# Designing a helical minibinder against ParE

The starting design was an 81-residue minibinder that laid two helices across a mostly helical surface of its target, a putative ParE plasmid stabilization protein from Gammaproteobacteria.

Target sequence: MAAAKAKFTLSARADLAEIKCYSLEQWGPLQAKSYLHTIKQATELLAEQPRLGKARPDIKINAYSFPVKSHVIYYLAYPEYITVFAVLGESMLPKPHLETRLTN

Starting design: PARRVIRYIAYAVWDFFWDVFELADEFEDLVEEMARRGGSPEEIVELIEEFASVLYRMTRFYARVLMKFAEKLLEEIEEEQ

Predicted complex (target, then binder):
């Protein structure tokens, strides 16, 4: 039986693509793959243990954030899965970037 | 040398292709869910607009990376003269 699942919104997939492309440009395929693998492993851990992240009721009641390397994973926790809705640079302000993703 | 940059280009092209496939697969799942619960025409339009926006962003990121690799390839060729 598979463990708890991490799902990704369309916008979160664009975030991951941006991170991957930046990493490809800066360091090449091997380092980009390693960095994305680290983020993926973190999302899998968070799917199994959603409370490891910091609760973000300022965003939404079931929202959490979790830092990984130079980025922050933002997700919604549900009983059997999490939904990653953003992966933003650690220096980015979350609210301006997130408001359009959760109002729909 | 130049061969390494060519491999980076090939990697980026294939990676873009697979990312677009994954995006389309997720979009199909969202449309099926919306149809199952009887989503309004307005909700369907919003989903299409989100997909189009994300596809545009994703395409732009990969296009930029490919142009950077093309510039790098030209530099490698010029340095071999």
């Amino acid at each position: 039986m598979a463990a708890a699942k991490a799902k990704f919104t369309l916008s979160a997939r664009a975030d991951l693509a941006e991170i991957k492309c930046y990493s490809l440009e800066q360091w090449g395929p091997l380092q980009a793959k390693s960095y994305l693998h680290t983020i993926k492993q973190a999302t899998e851990l968070l799917a199994e243990q959603p409370r490891l992240g910091k609760a973000r009721p300022d965003i939404k009641i079931n929202a959490y954030s979790f830092p990984v390397k130079s980025h922050v994973i933002y997700y919604l926790a549900y009983p059997e899965y999490i939904t990653v809705f953003a992966v933003l640079g650690e220096s980015m302000l979350p609210k301006p970037h997130l408001e359009t993703r959760l109002t729909n | 040398p130049a061969r390494r940059v060519i491999r980076y280009i090939a990697y980026a092209v294939w990676d873009f292709f697979w990312d677009v496939f994954e995006l389309a697969d997720e979009f199909e799942d969202l449309v099926e869910e919306m149809a199952r619960r009887g989503g309004s025409p307005e909700e369907i339009v919003e989903l299409i607009e989100e997909f189009a926006s994300v596809l545009y962003r994703m395409t732009r990121f990969y296009a930029r990376v490919l142009m950077k690799f093309a510039e790098k390839l030209l530099e490698e060729i010029e340095e071999e003269q």

Binder side chains from both helices surrounded the target's Leu10. Helix 1 formed salt bridges with target Arg13 and Lys20 and reached Pro29, while helix 2 ran along target Ala14, Ala17, Glu18, Cys21 and Leu24. All structures were modelled, and every effect on binding described here came from computation, not experiment. Each design was compared with the parent sequence, meaning the best design up to that point.

## Helix 2 and the central face

The first design combined Glu50→Ala, Phe51→Val and Phe61→Lys. Glu50 and Phe51 had rested on target Leu10, and Phe61 on target Ala17, Glu18 and Cys21. It underperformed badly in silico, yielding no reliable binding pose. Thinner cover for Leu10 or a charge on a largely nonpolar patch could have been responsible.

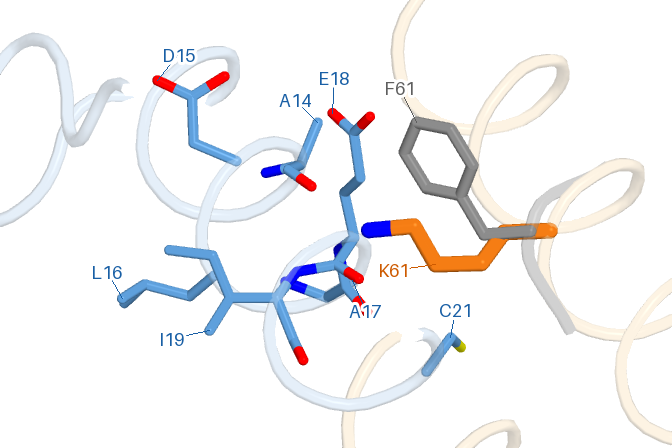
Phe61→Lys overlaid on the parent pose near target Ala17, Glu18 and Cys21, with the old side chain gray, the new one orange and target residues blue. Here and below, any dashes link polar atoms that lie close in one sampled model; a bond that most other predictions lack is treated as absent in the text.

Arg57→Phe replaced a residue that formed salt bridges with target Asp15 and Glu18, though it also lay near the like-charged target Arg101. Predicted binding was severely impaired, and no dependable pose emerged. An aromatic ring cannot supply the positive charge that this acidic pair probably needed.

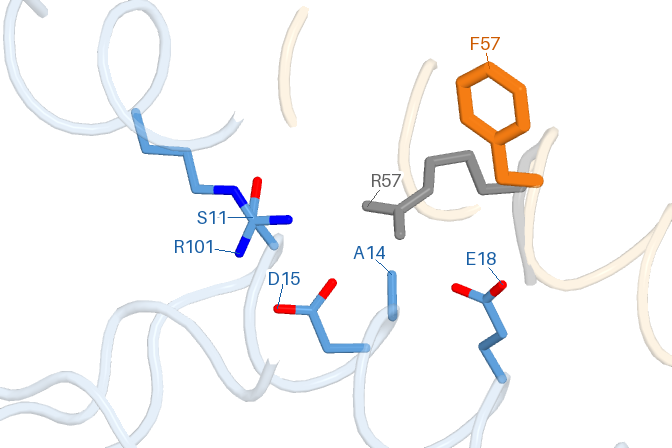
Arg57→Phe overlaid on the parent pose beside target Asp15, Glu18 and Arg101.

## Helix 1 and the basic residues

Glu26→Asp came with Phe51→Tyr. Glu26 had only grazed target Phe8, Leu10 and Arg13, while Phe51 packed against Leu10. This design outperformed the parent sequence in silico and took its place. Asp26 formed a salt bridge with target Arg13, and Tyr51 kept the Leu10 contact. The shorter acid may have positioned its charge better, although neither mutation was tested alone.

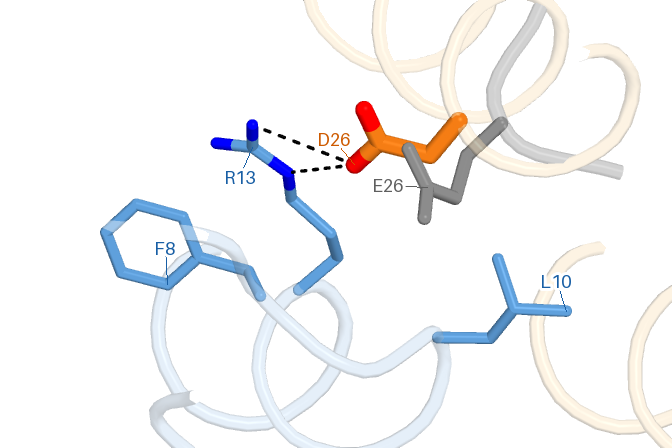
Glu26→Asp beside target Phe8, Leu10 and Arg13.

The next design carried Asp19→Glu, Phe27→Tyr and Tyr62→Asn. The original residues had, respectively, paired with target Lys20, brushed Leu10 and lain against Cys21. The predicted loss of binding was large, and the binder could not be placed with confidence. The first two mutations were conservative, making the lost ring at position 62 a plausible but unproven cause.

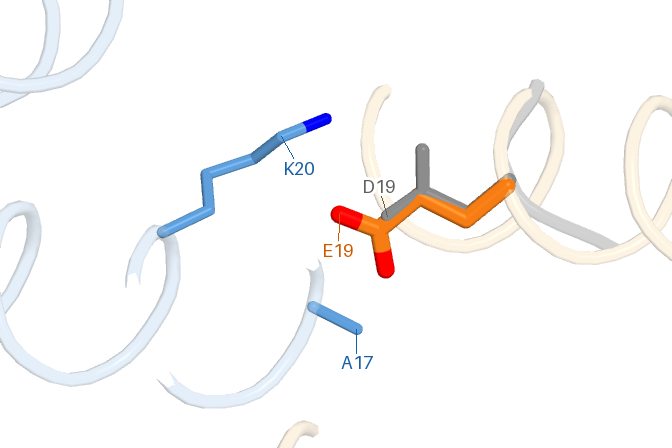
Asp19→Glu overlaid on the parent pose near target Ala17 and Lys20.

Glu22→Gln and Leu23→Ile altered a salt bridge to target Arg13 and a side chain packed against target Leu10 and Arg13. Together they were predicted to impair binding. Ile23 kept its contacts, but neutral Gln22 hardly reached Arg13, suggesting that the charge mattered. Binder Met58 also left Arg13, while Arg57 gained a salt bridge to target Glu18.

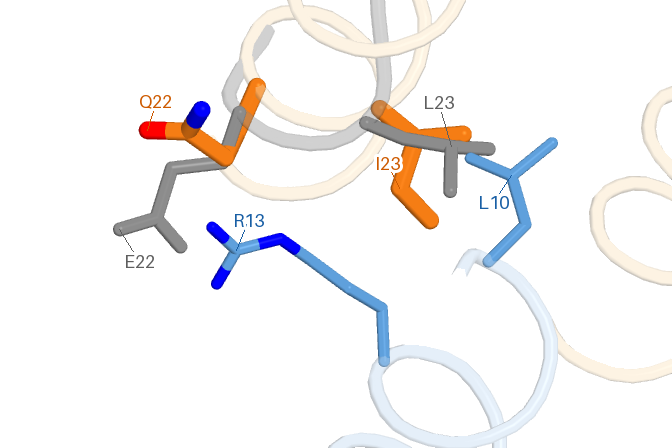
Glu22→Gln and Leu23→Ile beside target Leu10 and Arg13.

## Around target Leu10 and Leu24

Tyr62→Glu and Arg64→Phe changed residues that had covered target Cys21 and paired with target Glu25. The design fell far below the parent sequence in silico and had no convincing pose. It probably suffered from placing an acid against a nonpolar patch, removing a complementary charge, or both.

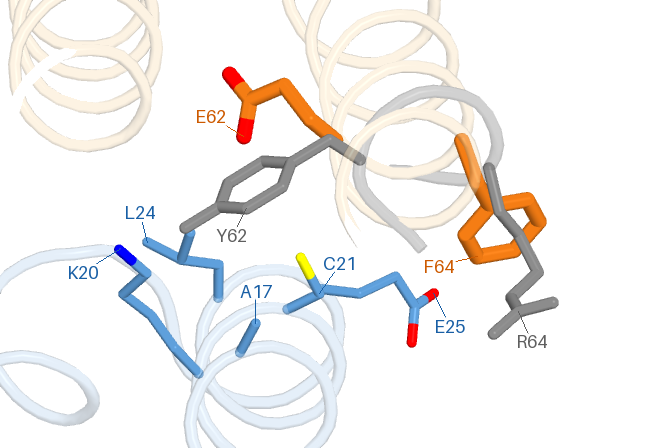
Tyr62→Glu and Arg64→Phe near target Lys20, Cys21, Leu24 and Glu25.

Leu30→Gln altered a single side chain that packed against target Leu10. This was predicted to impair binding greatly, leaving the pose unresolved. Glutamine is similar in size but polar, so the contact appeared to depend on hydrophobic character.

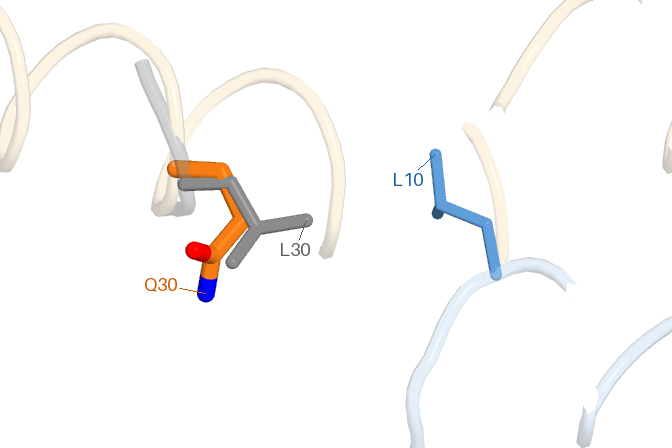
Leu30→Gln overlaid on the parent pose beside target Leu10.

Ala12→Leu enlarged a residue with no consistent target contact. The result underperformed by a wide margin in silico. Leu12 only skimmed target Leu24, and although binder Phe27 gained packing on Leu10, binder Tyr11, Asp15 and Phe69 lost their packing on target Pro29, Lys20 and Leu24, respectively. The added bulk may have displaced this end of the binder.

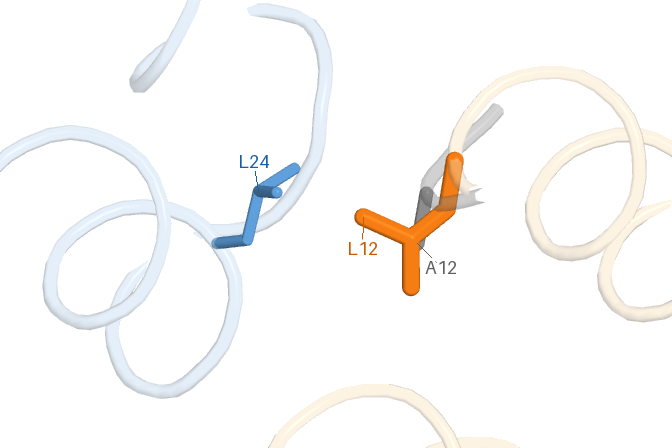
Ala12→Leu near target Leu24.

Leu47→Val shortened a residue at the fringe of target Leu10. Predicted binding was impaired. Val47 remained a marginal contact, but binder Tyr51 no longer packed on Leu10, hinting that Leu47 had supported the surrounding side chains.

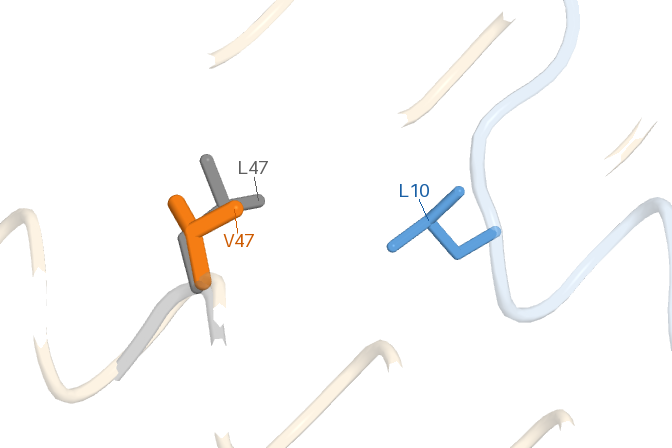
Leu47→Val near target Leu10.

Tyr11→Phe was paired with Glu22→Met. Tyr11 had rested on target Pro29, and Glu22 had bridged to target Arg13. The pair underperformed the parent sequence in silico. Phe11 touched both Pro29 and Leu24, whereas Met22 made no lasting contact, again pointing toward the missing acid.

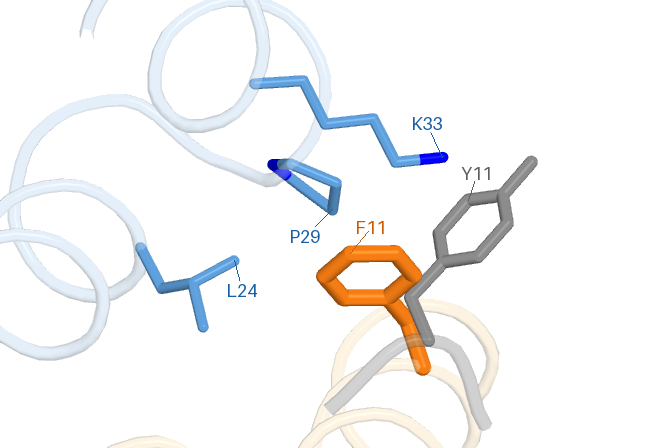
Tyr11→Phe beside target Leu24, Pro29 and Lys33.

## The middle and edges of the interface

Asp15→Gly, Ala52→Leu and Phe61→Gly were introduced together. Binder Asp15 had packed against target Lys20, Ala52 had no regular contact, and Phe61 had covered target Ala17, Glu18 and Cys21. The combination was predicted to improve binding and became the parent sequence.

The glycines scarcely touched the target, Leu52 made no steady contact, and Tyr51 lost its packing on target Leu10. However, binder Arg57 gained a salt bridge to target Glu18, and Arg64 packed against target Glu25. Removing bulk may have let helix 2 settle better, though no single mutation could be credited. Evidently the ring at position 61 was dispensable, so its loss alone was unlikely to explain the first design's result.

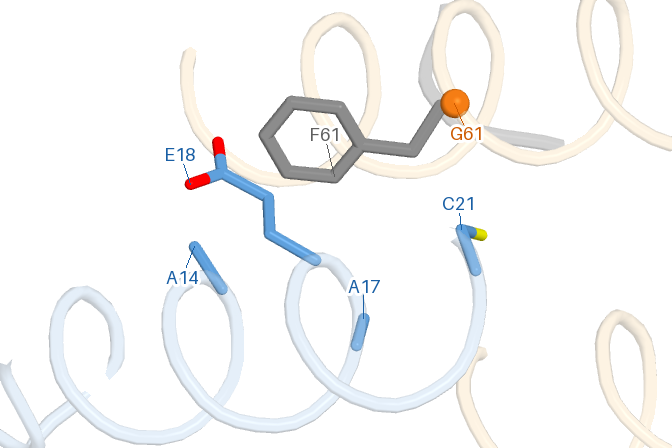
Phe61→Gly near target Ala17, Glu18 and Cys21.

Tyr8→Phe, Glu50→Leu and Lys68→Ile made three positions more hydrophobic. Tyr8 had contacted target Gly28 and Pro29, Glu50 target Leu10, and Lys68 target Glu25. Binding was predicted to be much weaker. Phe8 lost Gly28, Leu50 added target Asn104, and Ile68 still touched Glu25. These modest contact changes did not explain so large a drop, though the lost polar groups may have mattered.

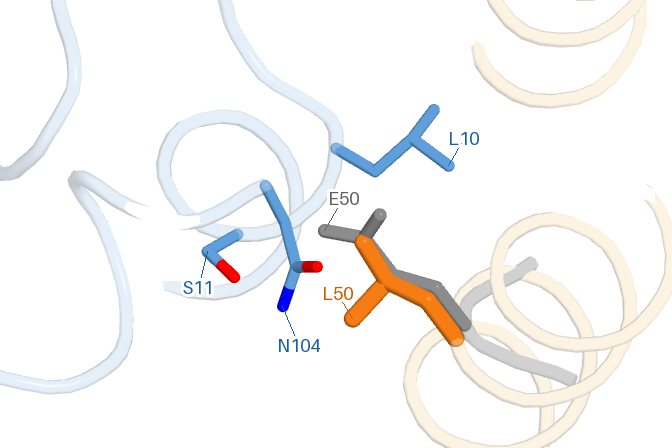
Glu50→Leu beside target Leu10, Ser11 and Asn104.

Another design combined Tyr8→Val, Glu22→Ala and Met58→Phe. Tyr8 had lain on target Gly28 and Pro29, Glu22 had paired with Arg13, and Met58 had packed against Arg13 and Ala17. It underperformed heavily in silico. Val8 kept only Pro29, Ala22 lost Arg13, and Phe58 added Ala14. Farther along, binder Phe69 shifted from target Leu24 to Glu25, where Lys68 gained a salt bridge and Arg64 lost packing. The missing acid and a crowding ring at position 58 were both possible causes.

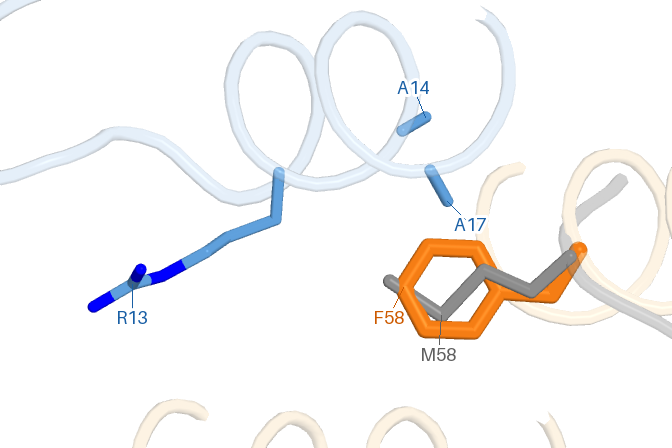
Met58→Phe beside target Arg13, Ala14 and Ala17.

Leu30→Arg and Glu50→Arg replaced two neighbors of target Leu10. A large impairment of predicted binding followed. Arg30 made no stable contact and Arg50 only a faint one. Binder Leu23 left Leu10 and Glu22 left target Arg13, although Tyr51 and Asp26 gained packing on those respective residues. Long cations probably suited neither the exposed leucine nor the positive charge nearby.

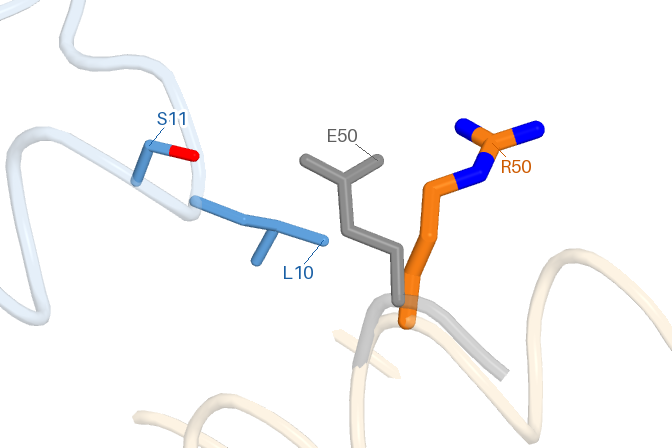
Glu50→Arg near target Leu10 and Ser11.

Asp19→Ala, Leu23→Pro and Phe27→Glu changed the partner of target Lys20, a residue packed on target Leu10 and Arg13, and one that lightly touched Leu10. The design greatly underperformed in silico, with no trustworthy pose. Proline may have broken helix 1, and the lost salt bridge and new charge beside Leu10 could have added to the damage.

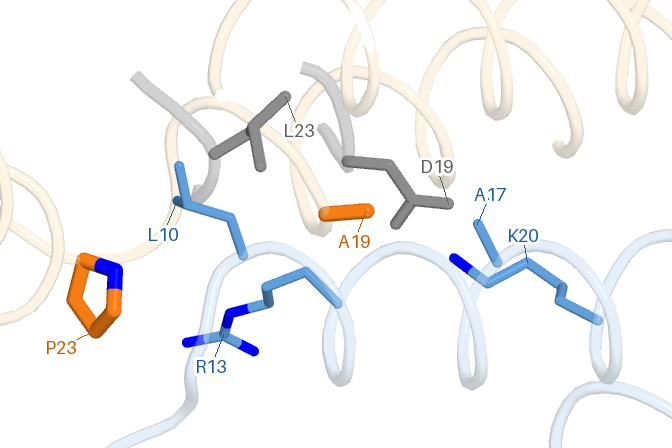
Leu23→Pro and Asp19→Ala overlaid on the parent pose near target Leu10, Arg13, Ala17 and Lys20.

Val54→Ala trimmed a residue lying against target Leu10 and Ala14. It was predicted to improve binding and was retained. Ala54 kept Leu10, binder Met58 picked up Ala14, and target Glu18 gained packing from Arg57 and a salt bridge from Arg60. The smaller, helix-favoring residue probably allowed a closer fit.

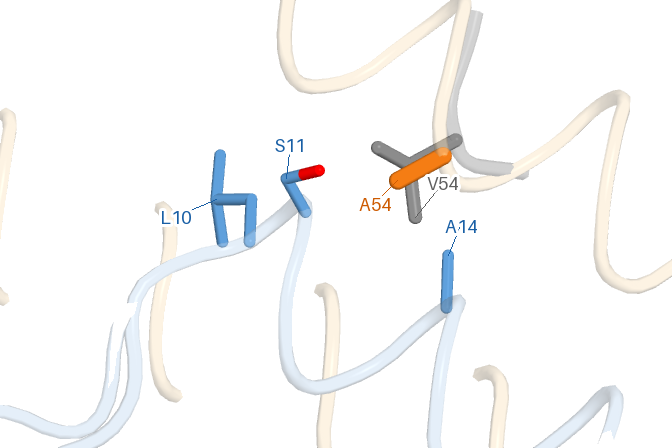
Val54→Ala beside target Leu10, Ser11 and Ala14.

## What the target wants

The best design carried Asp15→Gly, Glu26→Asp, Phe51→Tyr, Ala52→Leu, Val54→Ala and Phe61→Gly. It far outperformed the starting design in silico, and its interface was predicted with confidence.

Final design: PARRVIRYIAYAVWGFFWDVFELADDFEDLVEEMARRGGSPEEIVELIEEYLSALYRMTRGYARVLMKFAEKLLEEIEEEQ

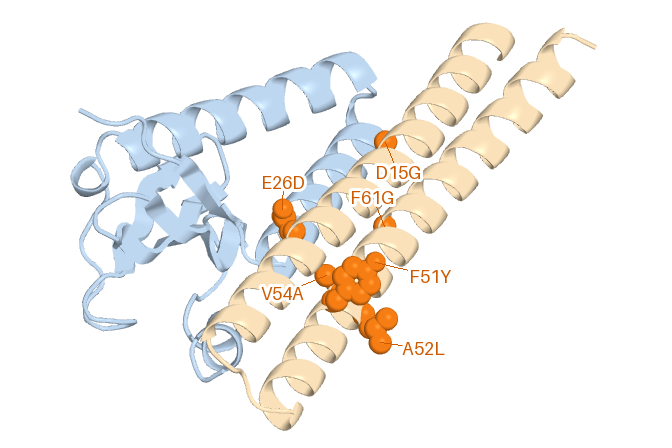
The final complex, with the target pale blue, the binder pale orange and side chains that differ from the start as orange spheres.

The predictions favored a largely nonpolar pocket around target Leu10, built from binder Leu23, Phe27, Leu30 and Tyr51, backed by Leu47 and edged by Glu50. They also favored matched charges: binder Glu22 and Asp26 for target Arg13, Asp19 for Lys20, Arg57 and Arg60 for the Asp15 and Glu18 patch, and Arg64 and Lys68 for Glu25. Of these charged positions, only Arg57 was tested alone.

Along the central face, the models preferred a small residue at binder position 54 beside Met58 and accepted glycine at 15 and 61. Binder Tyr62, Val65 and Phe69 covered the target's Cys21 and Leu24 patch, while Tyr8 and Tyr11 rested on target Pro29. The predictions argued against a polar residue at position 30, bulk at 12 and removal of the charge at 57. Less directly, they disfavored neutralizing Glu22, replacing Tyr62 with a smaller polar residue, or putting proline into helix 1.